The target is the methylated-DNA-[protein]-cysteine S-methyltransferase DNA binding domain-containing protein of Terasakiispira papahanaumokuakeensis.

Target sequence (possibly a single domain): MSPGLARLVEVLALLPPGRLMTYGELARQAALGSPRMSARLLGQLPDRERLPWWRIVNAQRRISEHGAQDEQHQRLAEEGLLPDTRGRYPISAFWP

Starting nanobody, numbered sequentially along the chain: QVQLQESGGGLVQAGGSLRLSCTASGRTSSINVMGWFRQAPGKDREFVAAIGWRTGLTDNAGSVKGRFTISRDNAKNTVYLQMNSLKPEDTAVYYCAALVVTVGDDPGVYDYWGQGTQVTVSS

Folding the sequences together gives this model.
Amino acid sequence: MSPGLARLVEVLALLPPGRLMTYGELARQAALGSPRMSARLLGQLPDRERLPWWRIVNAQRRISEHGAQDEQHQRLAEEGLLPDTRGRYPISAFWP
Amino acid sequence: QVQLQESGGGLVQAGGSLRLSCTASGRTSSINVMGWFRQAPGKDREFVAAIGWRTGLTDNAGSVKGRFTISRDNAKNTVYLQMNSLKPEDTAVYYCAALVVTVGDDPGVYDYWGQGTQVTVSS
């Protein structure tokens, strides 16, 4: 496992249920070079059932078009997170 | 494989303090997160605190926030739980746990658990 992926795994493992993080904040917490790097490494996760990739949204607080959008929406809804009519998640949910 | 050994449990009066230790052995370079959980009699095991092995990022359960502090000493492969202002409600068996994540040909993620250490807080 690359050092960057290992740091990203640590951040995800600590991100609590019902809380969100942007790709940019994920990159900052994991000491990655860019939000694009955090998105790339999310595609390489070794344990997608226990590592909460679904809690990561874009800077507009919306789900990105990555191919698993419906699953992401469903998992967030199970945690009590619902978007507004414009697809934006509440700012109060963002962690830390 | 990773093996975890807790120590530091015991009997303490309410308002007192204890420090738990958990030392990891085996393939410790593969550890991603170390954490503490607790289980009181008749209740489900609950999360207490966790720390990222490399990042030092921490998370604490709301019920212990401000009273318990998790820390690490990577040179000793050890995590600590400093428990202050202890209450009778903190009485439980405390378990150390490790998250290990692998990529490529290795097996999937392993969760390793210690045997537990009893903490009893008397009034």
């Amino acid at each position: 496992m690359s050092p960057g992926l290992a740091r990203l795994v640590e951040v995800l493992a600590l991100l609590p249920p019902g809380r969100l993080m942007t790709y940019g904040e994920l990159a900052r917490q994991a000491a990655l070079g860019s939000p694009r790097m955090s998105a790339r490494l999310l595609g390489q996760l070794p344990d997608r059932e226990r590592l909460p990739w679904w809690r990561i949204v874009n800077a507009q607080r919306r789900i990105s078009e990555h191919g698993a959008q419906d699953e992401q929406h469903q998992r967030l809804a199970e945690e009590g997170l619902l978007p507004d009519t414009r697809g934006r998640y509440p700012i109060s949910a963002f962690w830390p | 494989q990773v093996q975890l050994q807790e120590s530091g449990g015991g009997l303490v009066q309410a308002g007192g303090s204890l420090r738990l230790s958990c030392t990891a052995s085996g393939r410790t370079s593969s550890i991603n997160v170390m954490g503490w959980f607790r289980q009181a009699p008749g209740k489900d095991r609950e999360f207490v605190a966790a720390i990222g092995w490399r990042t030092g990022l921490t998370d604490n359960a709301g019920s212990v926030k401000g009273r318990f502090t998790i820390s690490r000493d990577n040179a000793k492969n050890t995590v600590y739980l400093q428990m202050n202002s202890l209450k009778p409600e903190d009485t439980a068996v405390y378990y150390c746990a490790a998250l290990v994540v692998t990529v490529g040909d290795d097996p999937g993620v392993y969760d390793y658990w210690g045997q537990g250490t009893q903490v009893t807080v008397s009034s």

Every structure and outcome here is computed, and no affinity has been measured.

The first variant, Val33→Phe + Val101→Tyr + Val109→Ala, ranks lower than the starting nanobody, which remains the incumbent. Originally, Val33 in CDR1 rests against the target's Glu10, while in CDR3 Val101 nestles among the target's Met1, Val9, Pro46 and Leu51, and Val109 meets its Asp47 and Arg50. The variant cannot be placed reliably. The aromatic rings may be too bulky, but no single edit can be blamed.

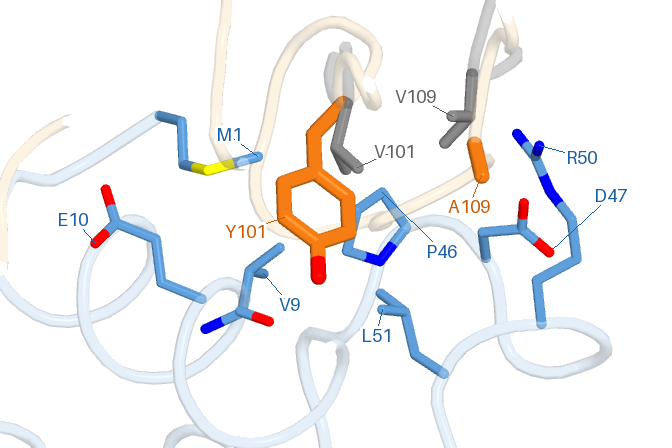
Val101→Tyr and Val109→Ala overlaid on the earlier pose near target Val9, Pro46, Asp47 and Arg50, with old side chains gray, new ones orange and target residues blue. Only one of the repeated predictions is pictured each time, with dashes for its possible hydrogen bonds; the text goes by what most predictions agree on, which may be fewer bonds.

Leu99→Gly + Val101→Glu + Tyr110→Asp, all in CDR3, is a predicted loss and yields no dependable pose. Glycine removes the side chain that lay against the target's Arg50, and glutamate brings a charge to Val101's nonpolar patch. Either could be costly, whereas Tyr110 had no stable contact to lose.

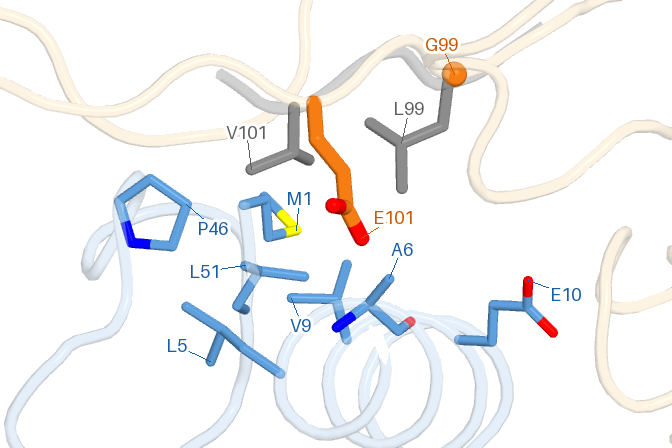
Val101→Glu and Leu99→Gly overlaid on the earlier pose, with target Met1, Val9, Pro46 and Leu51.

Leu99→Tyr is predicted to strengthen binding and becomes the incumbent. Leucine touches only the target's Arg50, while the larger ring also reaches Ala13 and Leu51. That added coverage plausibly helps in this version of the nanobody.

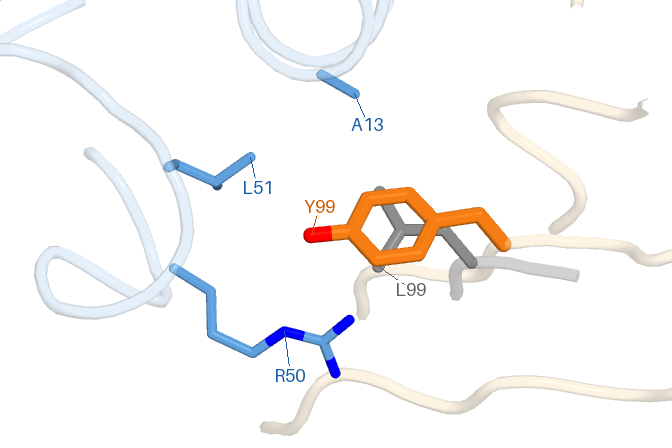
Leu99→Tyr with target Ala13, Arg50 and Leu51.

With Thr55→Asp, the nanobody is far less likely to bind, by the model. This CDR2 threonine sits against Arg7 and Glu10 on a target helix, hydrogen bonding to Glu10 through both backbone and side chain. The variant has no trustworthy pose. Aspartate probably fails because it replaces a hydrogen bond donor with a negative charge beside another carboxylate.

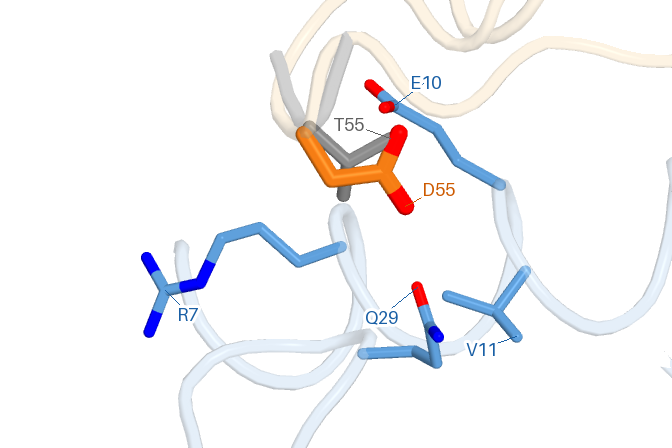
Thr55→Asp overlaid on the earlier pose, with target Arg7 and Glu10.

Ala50→Arg + Trp53→Lys + Val101→Ser ranks far lower. In the incumbent's CDR2, Ala50 grazes the target's Leu14 and the Trp53 backbone bonds to its Glu10. With no reliable pose, the cause stays open: arginine may crowd the interface, lysine may alter the loop, and serine offers little to the nonpolar patch around position 101.

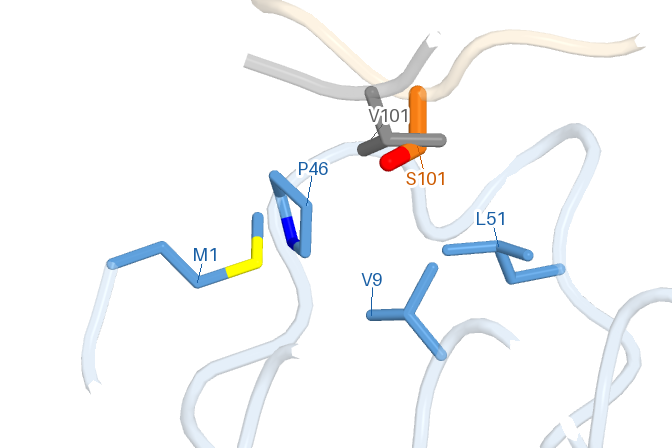
Val101→Ser with target Met1, Val9, Pro46 and Leu51.

Asn32→Ala + Trp53→Asn + Leu57→Gly is a large predicted loss, and the complex is too uncertain to read. Asn32 in CDR1 had touched the target's Val9, and Leu57 in CDR2 had covered its Val11, Leu14 and Trp95. Glycine gives up that hydrophobic cover and may loosen the loop, though the other edits could matter as much.

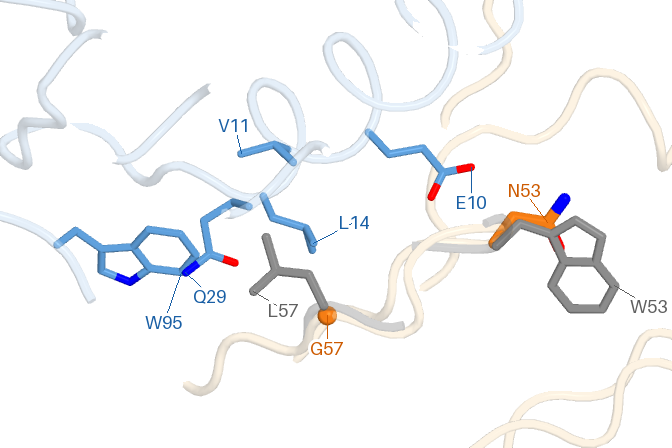
Leu57→Gly and Trp53→Asn with target Glu10, Val11, Leu14 and Trp95.

Gly52→Leu is far inferior by the score. The CDR2 glycine only brushes the target's Glu10 and Leu14, and the variant finds no convincing pose. Such light contact need not mean spare room: having no side chain may be what lets the loop approach the helix.

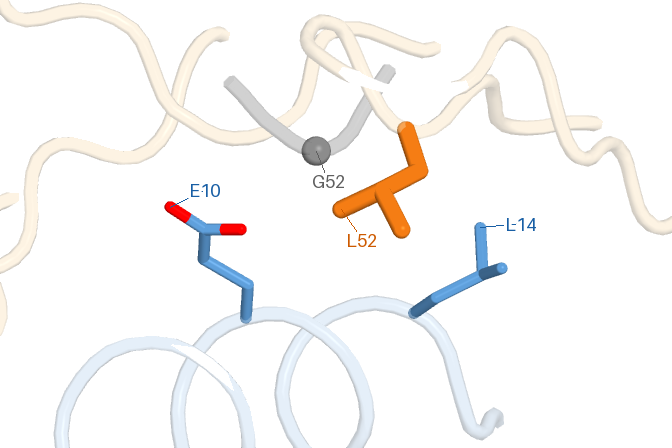
Gly52→Leu with target Glu10 and Leu14.

Arg54→Ser + Leu57→Thr + Asp111→Asn is predicted to weaken binding. In CDR2, Ser54 still hydrogen bonds to the target's Glu10 but lacks arginine's salt bridge and its packing on Ala6 and Arg7. Thr57 keeps only the contact with the target's Leu14. In CDR3, Asn111 merely skims the target's Arg50, where aspartate formed a salt bridge. The lost charge pairs are a likely cause, though neither is tested alone.

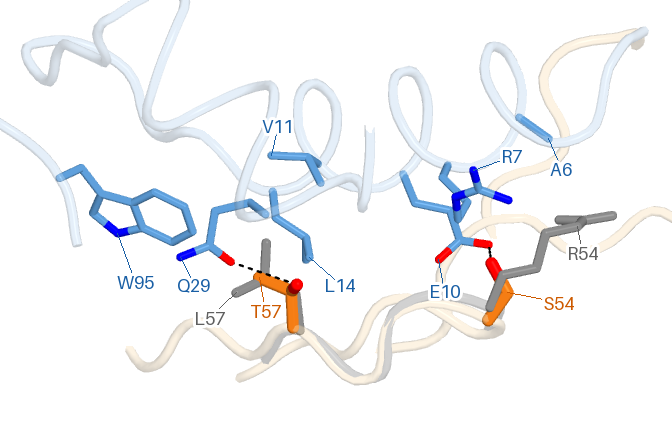
Leu57→Thr and Arg54→Ser with target Ala6, Arg7, Glu10, Leu14 and Trp95.

Gly52→His ranks far below the incumbent and leaves the pose unresolved. A polar ring does as poorly as leucine beside the target's Glu10 and Leu14, which suggests a problem of space or backbone shape more than polarity.

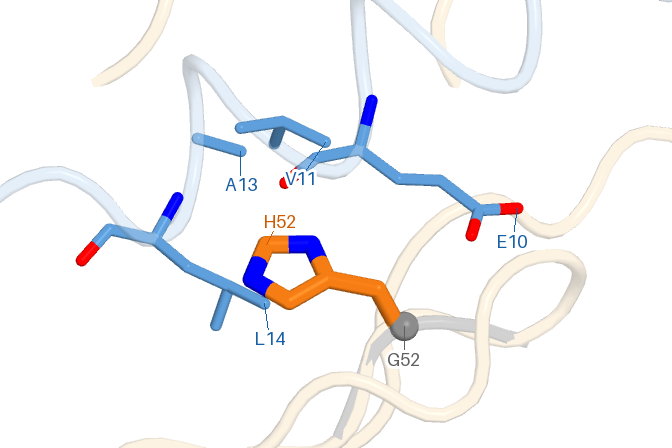
Gly52→His overlaid on the earlier pose, with target Glu10 and Leu14.

Asp105→Ser + Val109→Thr + Tyr110→Lys is a predicted gain, and all three CDR3 edits are carried forward. Threonine resembles valine in shape and keeps its packing on the target's Asp47 and Arg50, while adding hydrogen bonds to both. The nanobody's Val33 also picks up the target's Leu14. Positions 105 and 110 make no lasting contact before or after. A hydroxyl suits this charged target loop, but the credit belongs to the set.

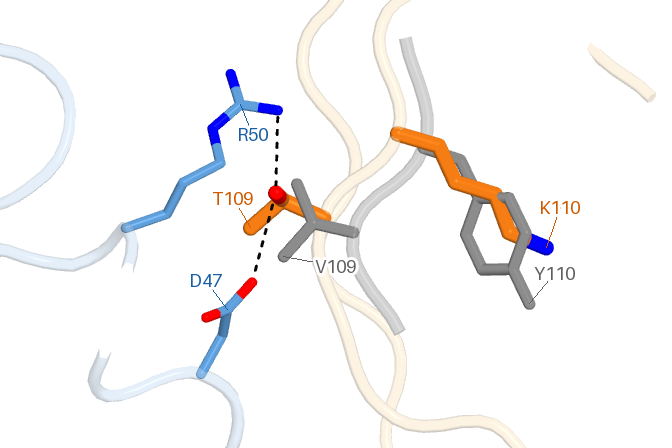
Val109→Thr and Tyr110→Lys with target Asp47 and Arg50.

Tyr99→Arg makes binding less likely, by the model. Tyrosine's packing on the target's Ala13, Arg50 and Leu51 gives way to a positive charge near Arg50. Repulsion probably contributes, and a new backbone hydrogen bond from the nanobody's Thr109 to Arg50 does not rescue the variant.

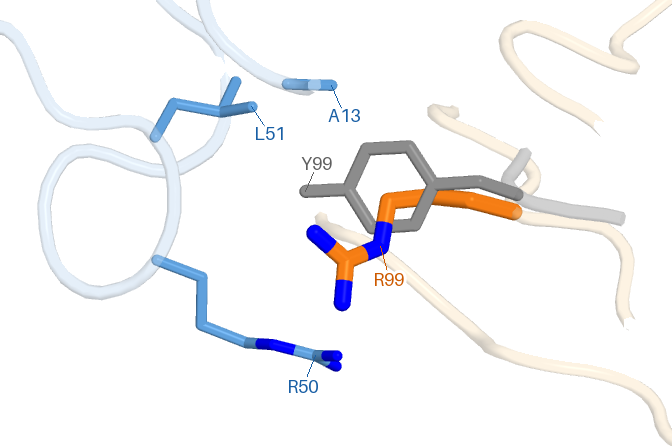
Tyr99→Arg with target Ala13, Arg50 and Leu51.

Val101→Ile is inferior by the score. Both side chains lie against the target's Met1, Val9, Pro46 and Leu51, so the contacts do not explain the difference. The site may simply fit valine too closely to welcome another carbon.

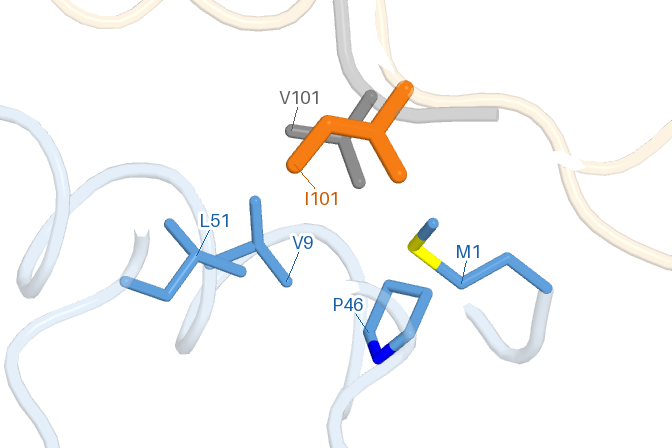
Val101→Ile with target Met1, Val9, Pro46 and Leu51.

Leu57→Val + Asp59→Ser ranks higher and takes over as incumbent. Valine lets go of the target's Val11 but stays on Leu14 and Trp95. Further along CDR2, Asp59 had leaned on Trp95, whereas serine packs on the target's Leu14 and hydrogen bonds to its backbone. A neutral donor may suit this spot better than a carboxylate, although the two edits are not separated.

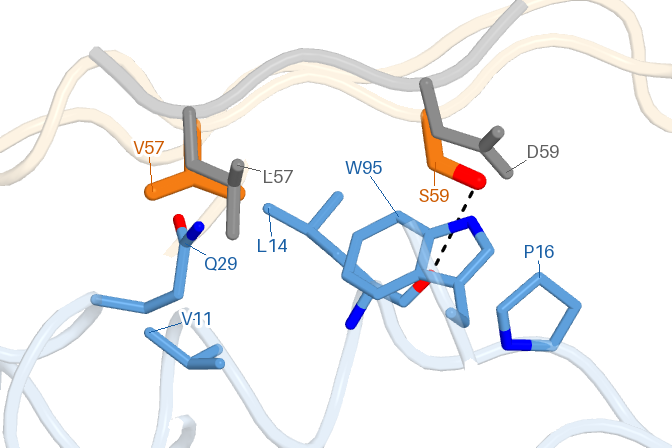
Leu57→Val and Asp59→Ser with target Val11, Leu14 and Trp95.

Ser59→Asn ranks about level with the incumbent, so serine stays. Asparagine preserves the packing and the hydrogen bond to the backbone of the target's Leu14, and also touches Trp95. Either small, neutral polar residue seems adequate, and the extra contact brings no evident benefit.

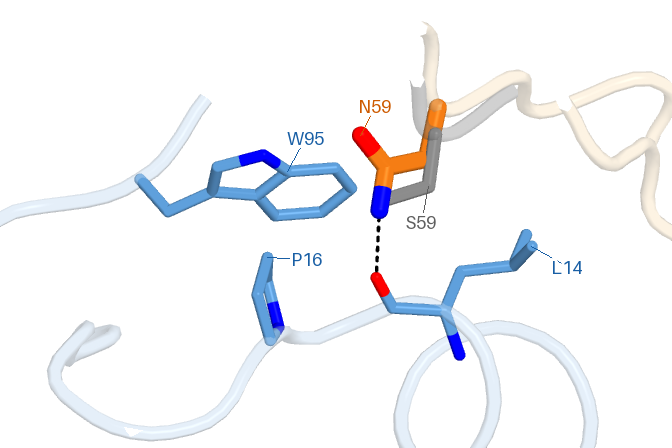
Ser59→Asn with target Leu14, Pro16 and Trp95.

Val33→Ala + Gly52→Arg + Trp53→His is predicted to weaken binding greatly, and no credible pose emerges. Alanine trims a side chain that met the target's Glu10 and Leu14, and histidine changes a residue whose backbone bonded to Glu10. Given the earlier single edits at position 52, arginine there could be enough to explain the result.

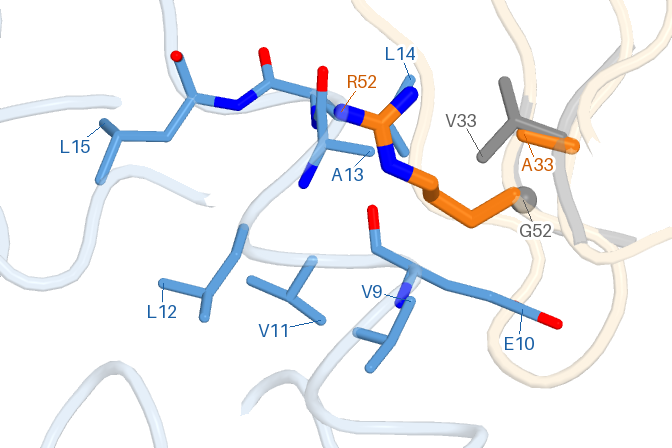
Gly52→Arg and Val33→Ala overlaid on the earlier pose, with target Glu10, Ala13 and Leu14.

Tyr99→Leu, which restores the starting residue, is superior by the score and is kept. Tyrosine packed on the target's Ala13, Arg50 and Leu51, yet leucine hardly reaches Ala13 and Arg50, so the contacts do not account for the gain. The preference at this position has reversed, perhaps because the intervening CDR2 and CDR3 edits changed how the loops sit.

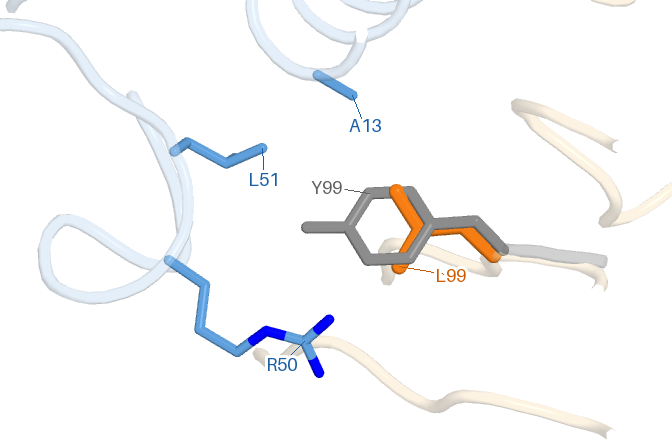
Tyr99→Leu with target Ala13, Arg50 and Leu51.

Ala50→Thr + Leu99→Ile is a large predicted loss. Threonine grazes the target's Leu14 just as alanine did, and isoleucine loses leucine's faint contact with the target's Ala13 and Arg50. These changes seem too small to explain the drop. Both new residues branch close to the backbone and might disturb the nanobody's own packing.

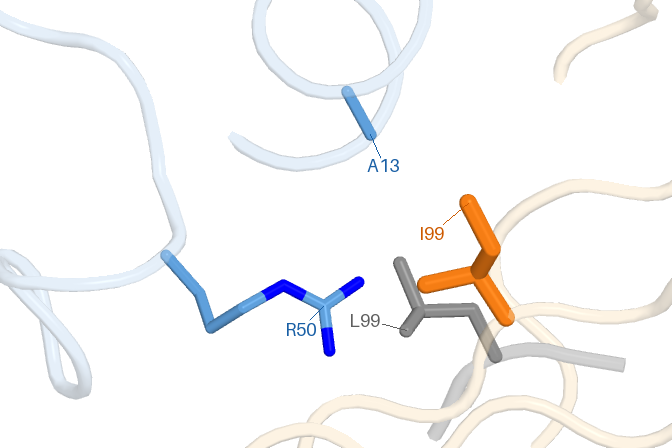
Leu99→Ile with target Ala13 and Arg50.

Thr109→Lys ranks lower. Threonine hydrogen bonds to the target's Asp47 and rests on Arg50. Lysine still rests on Arg50 and bonds to both through backbone, but forms no salt bridge with Asp47, and the bridge from the nanobody's Asp111 to Arg50 disappears. The long, positive side chain may upset that neighbouring charge pair.

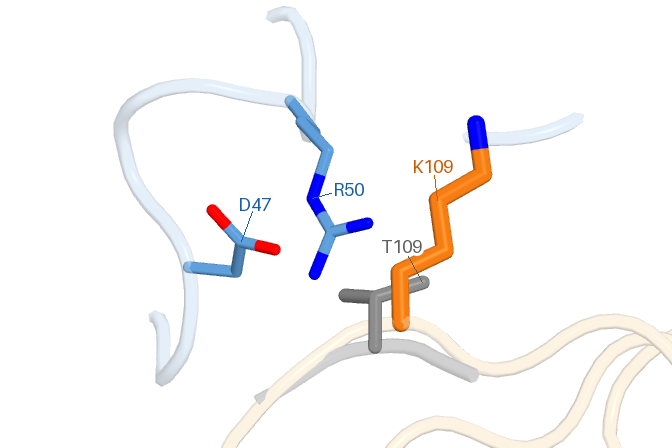
Thr109→Lys with target Asp47 and Arg50.

The best design is therefore the incumbent left by Tyr99→Leu. It differs from the start by Leu57→Val + Asp59→Ser + Asp105→Ser + Val109→Thr + Tyr110→Lys, ranks far higher, and has a confidently predicted interface.

Final nanobody: QVQLQESGGGLVQAGGSLRLSCTASGRTSSINVMGWFRQAPGKDREFVAAIGWRTGVTSNAGSVKGRFTISRDNAKNTVYLQMNSLKPEDTAVYYCAALVVTVGSDPGTKDYWGQGTQVTVSS

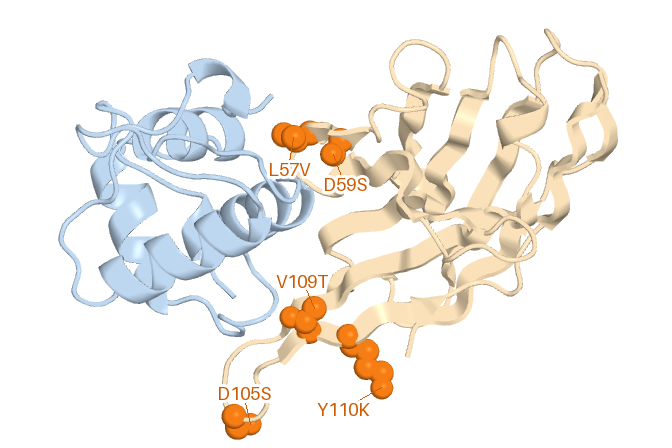
The whole final complex, with the target pale blue, the nanobody pale orange and side chains that differ from the start as orange spheres.

The predictions favor a binder whose CDR2 grips the target's Glu10, using the backbone of residues 53 to 55, a salt bridge from Arg54 and the hydroxyl of Thr55, with Val33 of CDR1 alongside. Glycine is preferred at binder position 52. At the target's Leu14, the favored pairing is a compact hydrophobe at 57 and a neutral hydrogen bond donor, serine or asparagine, at 59.

In CDR3, the predictions favor valine at 101 for the target's Met1, Val9, Pro46 and Leu51, with Val103 and Pro107 also covering Pro46. The target's Asp47 and Arg50 are best met by threonine at 109 and aspartate at 111. Position 99 takes leucine or tyrosine, depending on the surrounding sequence.

The edits to avoid, by the model, are bulk at 52, a negative charge at 55, even a modest enlargement at 101, and a positive charge at 99 or 109 near the target's Arg50. Variants that replace Ala50 or Trp53 also rank far lower, though neither residue is ever changed alone.